Engineer: The target is a mannose-6-phosphate isomerase-like protein of the cupin superfamily, from Pseudomonadota.

Its sequence is: MADRLTPNDWSLREDEFSGRFEGAQIGAEVTVLFVSIDEVGGGPPLHTHPYDEIFIIRSGRGRYTVGDEVIEAGRGDVLRVPAEVPHKFENLGPGPLESVDIHQSPRFIQTDLE

The starting design, an 86-residue minibinder, is: MKVKVNKEKGSVIVDLEVPNVKLADGRIATINVLVKVKYKIDEDGEIVLDRRHSPQFPHYSTEVEDAIEERVAEKADEIIEAIKEA

This is the structural model for those sequences.
């Protein structure tokens, strides 16, 4: 039996690519964030997850700090951050940074370090 | 408290003031967040809020998310009344 989520289920506003669903809602083992960062230099603070995270970059360019590495990535790139590795990212511009971020957990768990 | 109700979708966007949030740097702050709360009408005609919510920022820490959830619960009656009045 299939489960279906709509933008009303995962976004604040249906016409925005911003929100998330937790896998537990549909019996899945992963949580997905839909990320759109319009502001140049915008992004989350340094943080960790107790699980692996994969970024699939849909458009734009970002600077990803993963542990001691700094990676610039753009449309079509895939990045993996291992569990417990501190990371953050920011939109380099000029347009929005959009990604689908897959969290290897049925629940979203985030510990901010900054 | 400001709200924007969508009766077709069974949701309300609420502008919440969330006090006493402990930030990663140790500060205690009040934050203002927009949160989408879904709801249903039960078999008795009563509005029932979904426990899950969608804040405007998907990258809040678990501590901040818990504070937001607690505040939604604290304001549940007020949110329900606002839905009825929309």
């Amino acid at each position: 039996m299939a489960d279906r989520l709509t933008p009303n289920d995962w976004s604040l506003r249906e016409d925005e690519f911003s929100g998330r669903f937790e896998g537990a809602q549909i019996g899945a083992e992963v949580t997905v964030l839909f990320v759109s960062i319009d502001e140049v230099g915008g992004g989350p603070p340094l943080h960790t997850h107790p699980y692996d995270e994969i970024f699939i970059i849909r458009s734009g360019r970002g600077r990803y700090t993963v542990g001691d590495e700094v990676i610039e990535a753009g449309r079509g790139d895939v990045l993996r951050v291992p569990a417990e590795v501190p990371h953050k990212f920011e939109n380099l511009g000029p347009g929005p940074l959009e990604s689908v971020d897959i969290h290897q957990s049925p629940r979203f768990i985030q510990t901010d370090l900054e | 408290m400001k709200v924007k109700v969508n009766k077709e979708k069974g949701s309300v966007i609420v502008d919440l003031e969330v006090p006493n949030v402990k930030l990663a740097d140790g500060r205690i702050a009040t934050i203002n967040v927009l949160v989408k709360v879904k709801y249903k009408i039960d078999e008795d005609g009563e509005i029932v809020l979904d426990r899950r919510h969608s804040p405007q920022f998907p990258h809040y820490s678990t501590e901040v998310e818990d504070a937001i959830e607690e505040r939604v619960a604290e304001k549940a009656d007020e949110i329900i009344e606002a839905i009825k009045e929309a």

Where does it sit on the target?

Analyst: The site includes an N-terminal stretch around N8 to E14, strand residues such as R20 and L33, and the C-terminal tail around Q110. All structures and binding effects here are computed predictions, not laboratory measurements. Each variant is compared with the parent, the best design so far.

Engineer: Is L34F+Q56H+E65N favourable or unfavourable for binding?

Analyst: Strongly unfavourable, by prediction. In the parent, binder L34 rests against target L12, binder Q56 grazes L12 and S18, and binder E65 forms a salt bridge with R20. The variant has no reliable bound pose, and the blame cannot be divided among the three substitutions.

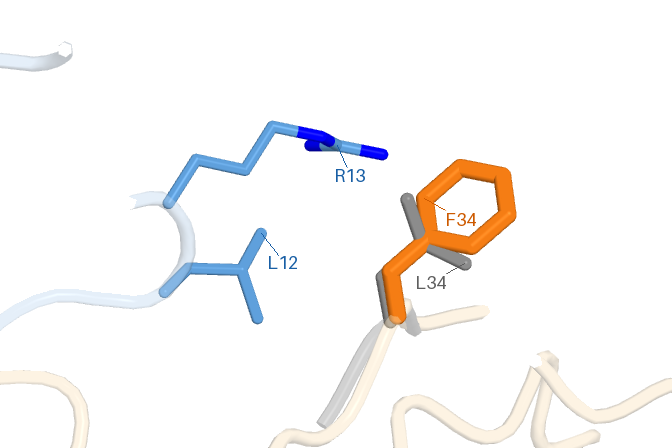
L34F laid onto the parent's pose near target L12 and R13, with the old side chain gray, the new one orange and target residues blue. Here and below, any dashes link polar atoms that lie close in one sampled model; only those that persist from model to model count as bonds in the text.

Engineer: Which way does K38N shift affinity?

Analyst: Neither way; predicted affinity is about unchanged, so the parent stays. K38, on a binder strand, pairs with target D9, while the shorter, neutral asparagine only brushes N8 and D9. That salt bridge appears dispensable.

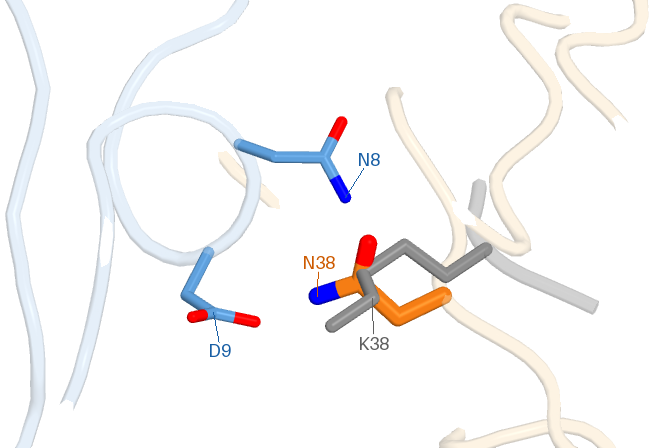
K38N beside target N8 and D9.

Engineer: Should I worry that I13V+K36S+P58V might wreck binding?

Analyst: Yes, binding is predicted to worsen sharply. Binder I13 and K36 both lie against target L12, K36 also hydrogen-bonds to N8 and S11, and binder P58 meets G19 and L33. No dependable pose remains. Shorter side chains or a looser loop could each be responsible.

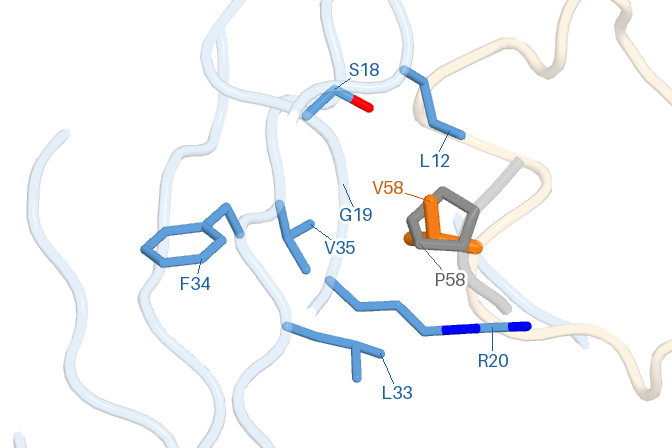
P58V with target residues including G19, L33 and V35.

Engineer: Is S11H+R52V+S54E likely to hurt the interaction?

Analyst: Yes, it is expected to hurt badly. On the binder's strands, S11 skims target N8, R52 contacts Q25, and S54 lies just beside target D9, S11 and L12. The variant cannot be placed with confidence. Glutamate near D9 might be repelled, but this combination isolates nothing.

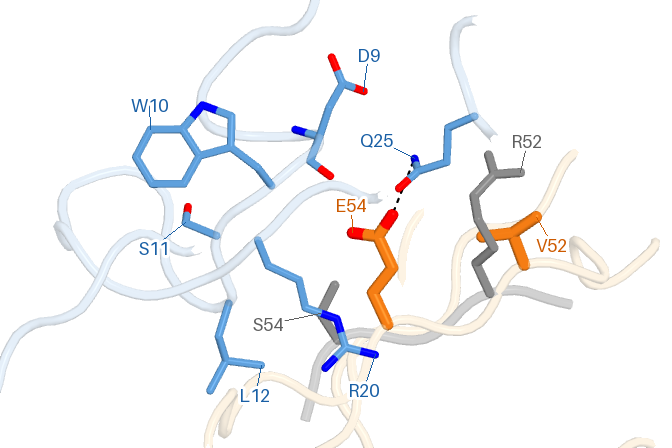
S54E and R52V with target residues including D9, L12 and Q25.

Engineer: Is S61K an upgrade?

Analyst: No, a large predicted downgrade. S61, in a binder loop, sits against target D112, and with lysine no convincing complex forms. Although the charge looks complementary, the longer side chain may not fit there.

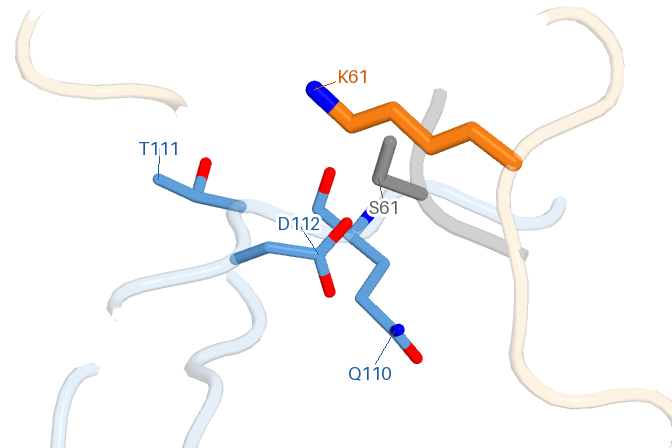
S61K beside target Q110, T111 and D112.

Engineer: Is S11M+S61K+T62N favourable or unfavourable?

Analyst: Very unfavourable in the prediction, with no trustworthy pose. Besides changing binder S11 near target N8, it replaces binder T62, which hydrogen-bonds to the backbone of target Q110. S61K is already damaging alone, so this says little about the other two.

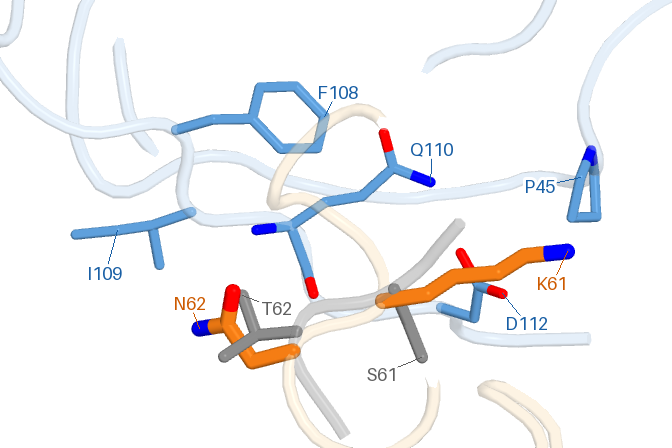
T62N and S61K laid onto the parent's pose near target F108, Q110 and D112.

Engineer: In which direction does R52V alone move affinity?

Analyst: Upward; predicted affinity rises, and this becomes the parent. Valine keeps arginine's contact with target Q25, while binder H59 loses its contact with V35, so the contacts don't explain the gain. Perhaps the branched valine suits the binder's strand. The earlier loss with S11H+R52V+S54E now points toward S11H, S54E or both.

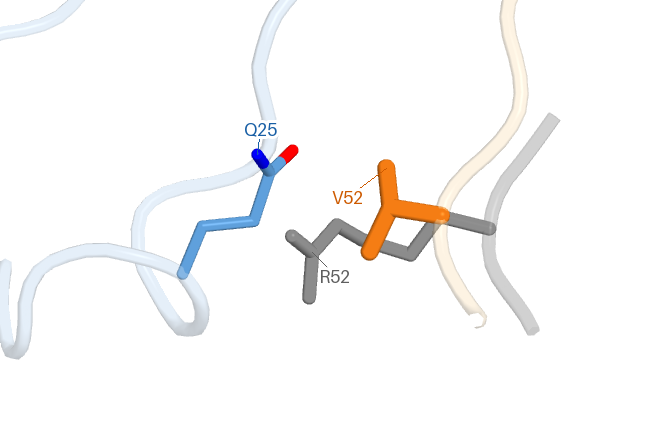
R52V beside target Q25.

Engineer: I'm worried I13L might wreck binding. Should I be?

Analyst: Yes, modelled binding is far worse. I13 reaches from a binder strand to target L12, and the leucine variant finds no reliable placement. Both side chains are hydrophobic and equal in size, which suggests that the position of the branch matters.

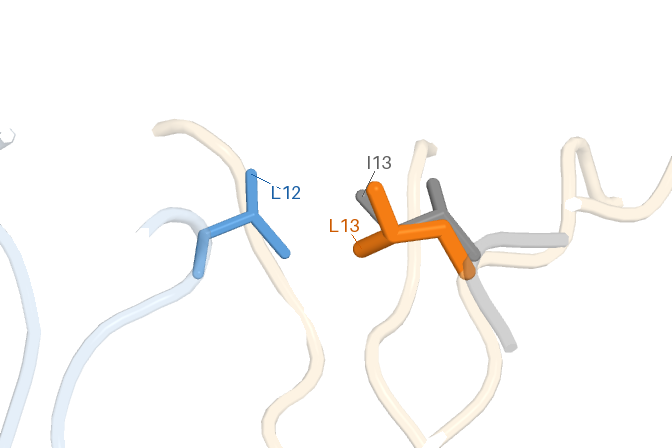
I13L beside target L12.

Engineer: Is D25L likely to harm the interaction?

Analyst: Yes, the predicted harm is large, leaving no credible pose. D25 is in a binder loop with no consistent target contact in this parent, so the contacts offer no explanation. An effect on the loop's shape is possible.

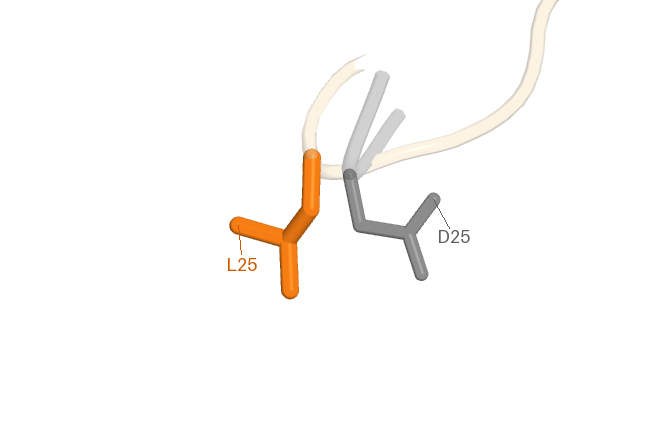
D25L laid onto the parent's pose, with no target residue close enough to draw.

Engineer: Does T62D count as an upgrade?

Analyst: No, it is a steep computed downgrade. T62, in the binder's helix, holds the backbone of target Q110 through both its own backbone and its hydroxyl. The variant lacks a dependable pose. Aspartate's charged side chain cannot donate a hydrogen bond and may be costly to bury there.

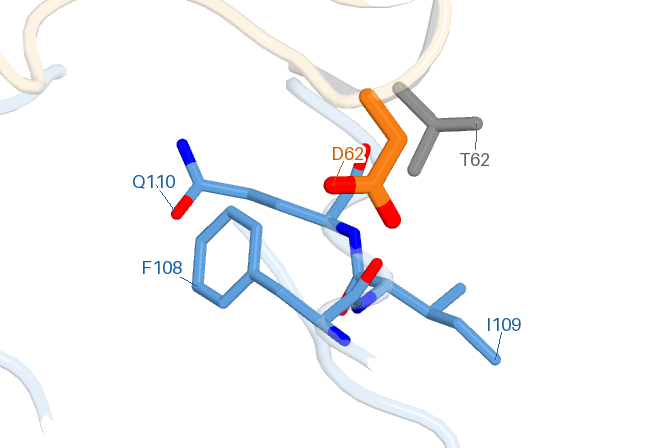
T62D laid onto the parent's pose near target F108, I109 and Q110.

Engineer: Does K36E favour or disfavour binding?

Analyst: It heavily disfavours predicted binding, and no clear bound arrangement survives. Binder K36 hydrogen-bonds to the backbones of target N8 and S11 and to the N8 side chain, while lying against L12. Glutamate is shorter and cannot donate those bonds, which probably explains the loss.

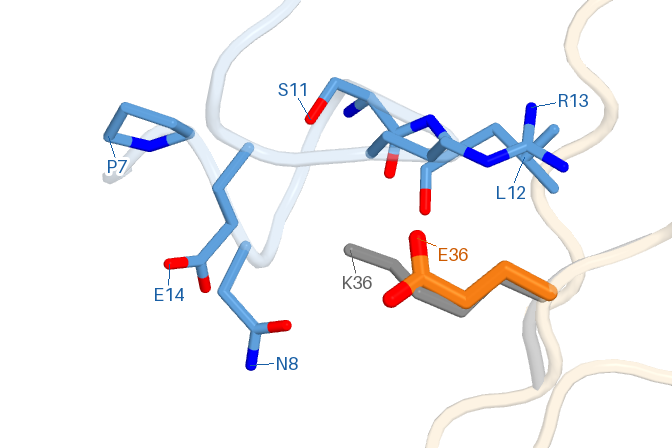
K36E laid onto the parent's pose near target N8, S11 and L12.

Engineer: Which way does affinity go with K4E?

Analyst: Upward, by prediction, and K4E is carried forward. Lysine on the binder's first strand has no lasting target contact, whereas glutamate forms a salt bridge with target R13. Replacing a positive charge with a negative one plausibly suits the area around that arginine.

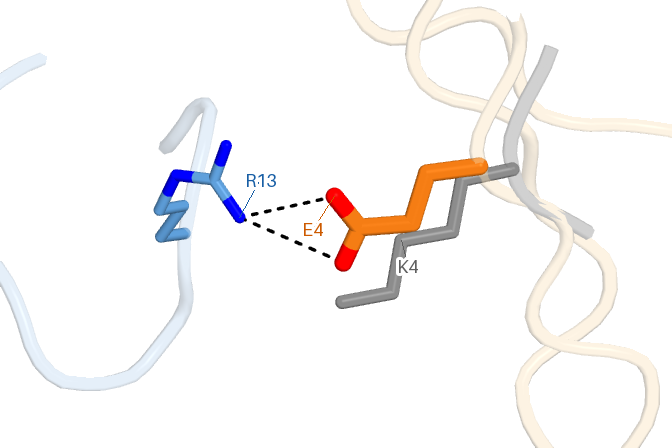
K4E beside target R13.

Engineer: Should I be concerned about A24G+E65I+E81K?

Analyst: No, it is expected to enhance binding, and all three enter the parent. Binder A24 rests on target D112, L113 and E114; glycine only grazes them, and neighbouring D25 now meets E114. In the binder's helix, I65 trades a salt bridge with target R20 for packing against R20 and F108. Position 81 has no steady contact either way. The hydrophobic packing may help, but no substitution can be credited alone.

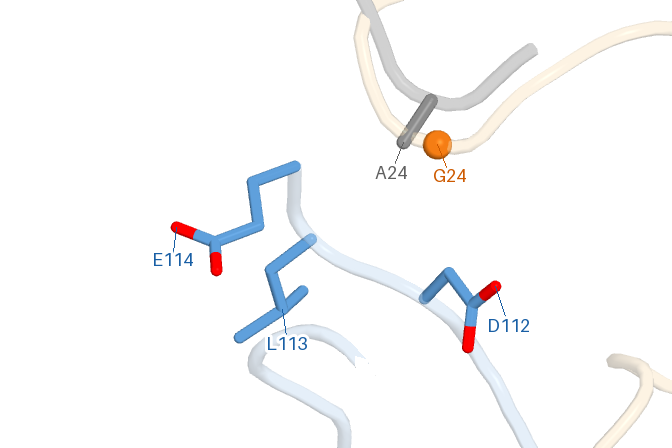
A24G beside target D112, L113 and E114.

Engineer: Is E4D likely to hurt the interaction?

Analyst: No, the modelled interaction stays about the same, and the parent keeps E4. The shorter aspartate loses the salt bridge with target R13. The benefit of K4E may therefore come from general charge complementarity, or from removing lysine, more than from that particular bridge.

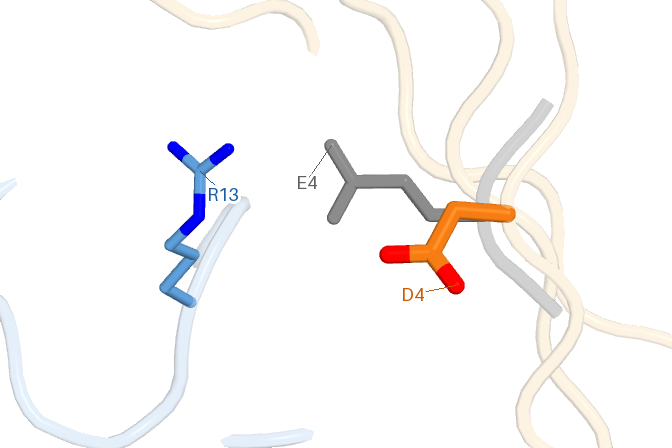
E4D beside target R13.

Engineer: Is S11N+H59L+T62D an upgrade?

Analyst: No, a major predicted downgrade, without a reliable pose. Binder H59 nestles against target V35, P44 and F89, and its backbone hydrogen-bonds to Q110; binder S11 hardly reaches N8. T62D is harmful by itself in an earlier parent, so the effects of H59L and S11N remain unresolved.

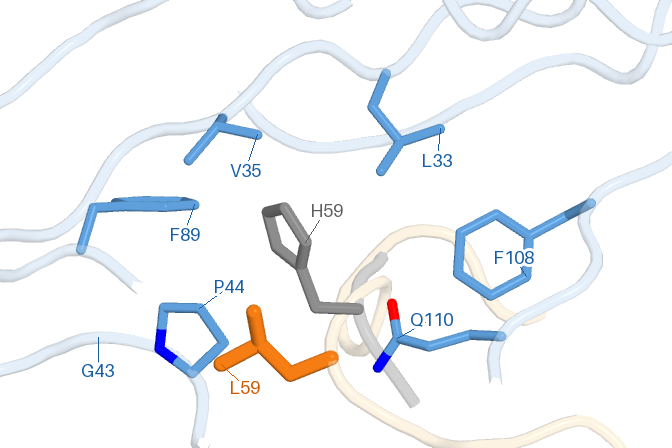
H59L among target residues including V35, P44, F89 and Q110.

Engineer: On the current parent, is D25L favourable or unfavourable?

Analyst: Neither; it looks neutral in the prediction, so D25 stays. Aspartate and leucine both rest against target E114. The same substitution is very damaging in the earlier parent, so context matters. Possibly the adjacent G24 lets the binder's loop accommodate leucine.

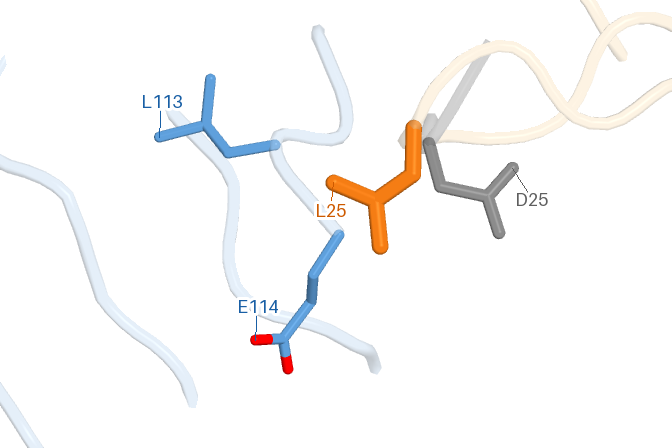
D25L beside target L113 and E114.

Engineer: In which direction does S54I shift affinity?

Analyst: Downward; predicted affinity drops greatly. Binder S54 lightly touches target D9 through L12. With isoleucine the pose shifts, and that position only brushes R20. Binder H53 gains packing and a hydrogen bond with target D9, but binder K9, V52 and P58 lose their packing on E14, Q25 and G19, respectively. There seems to be too little room for a larger side chain.

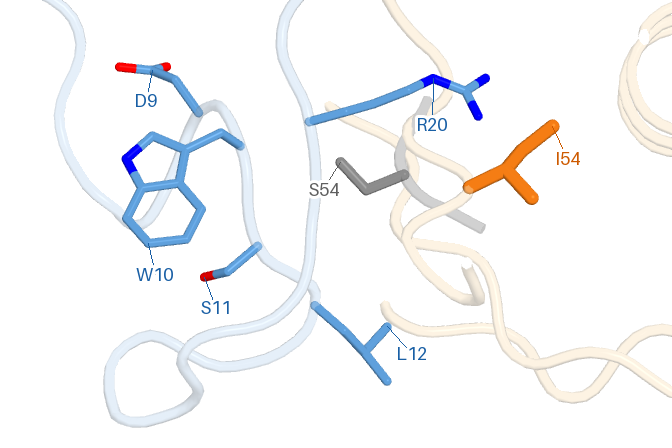
S54I with target D9, W10, S11, L12 and R20.

Engineer: Which design ranks best overall?

Analyst: The one carrying K4E+A24G+R52V+E65I+E81K. It is predicted to bind far better than the start, with a confidently modelled interface.

Its sequence is: MKVEVNKEKGSVIVDLEVPNVKLGDGRIATINVLVKVKYKIDEDGEIVLDRVHSPQFPHYSTEVIDAIEERVAEKADEIIKAIKEA

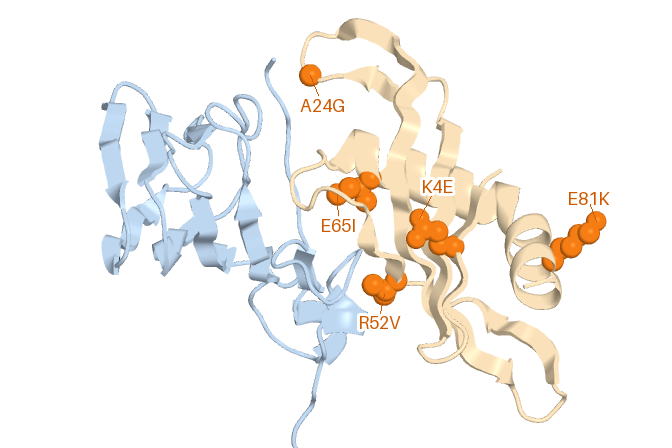
The final complex, with the target pale blue, the binder pale orange and side chains that differ from the start as orange spheres.

Engineer: What does this target want from a binder?

Analyst: At the target's N-terminal stretch, the predictions favour binder I13 against L12 and a long hydrogen-bond donor, K36, reaching N8 and S11. At the tail, they favour binder T62 bonding to the Q110 backbone and a small S61 beside D112. Binder L34, P58 and H59 supply further packing, though none is varied alone.

They also favour an acidic residue at binder position 4 near target R13 and valine at 52 against Q25. Hydrophobic I65 against R20 and F108 is supported only together with G24 and K81. The individual salt bridges to target D9 and R13 seem to matter less than fit and backbone hydrogen bonds.

On the binder, the predictions argue against bulk at 54, lysine at 61, acidic side chains at 36 or 62, and even the conservative leucine at 13. Leucine at 25 is tolerated in one parent and damaging in another, so a substitution is best judged in the design that will carry it.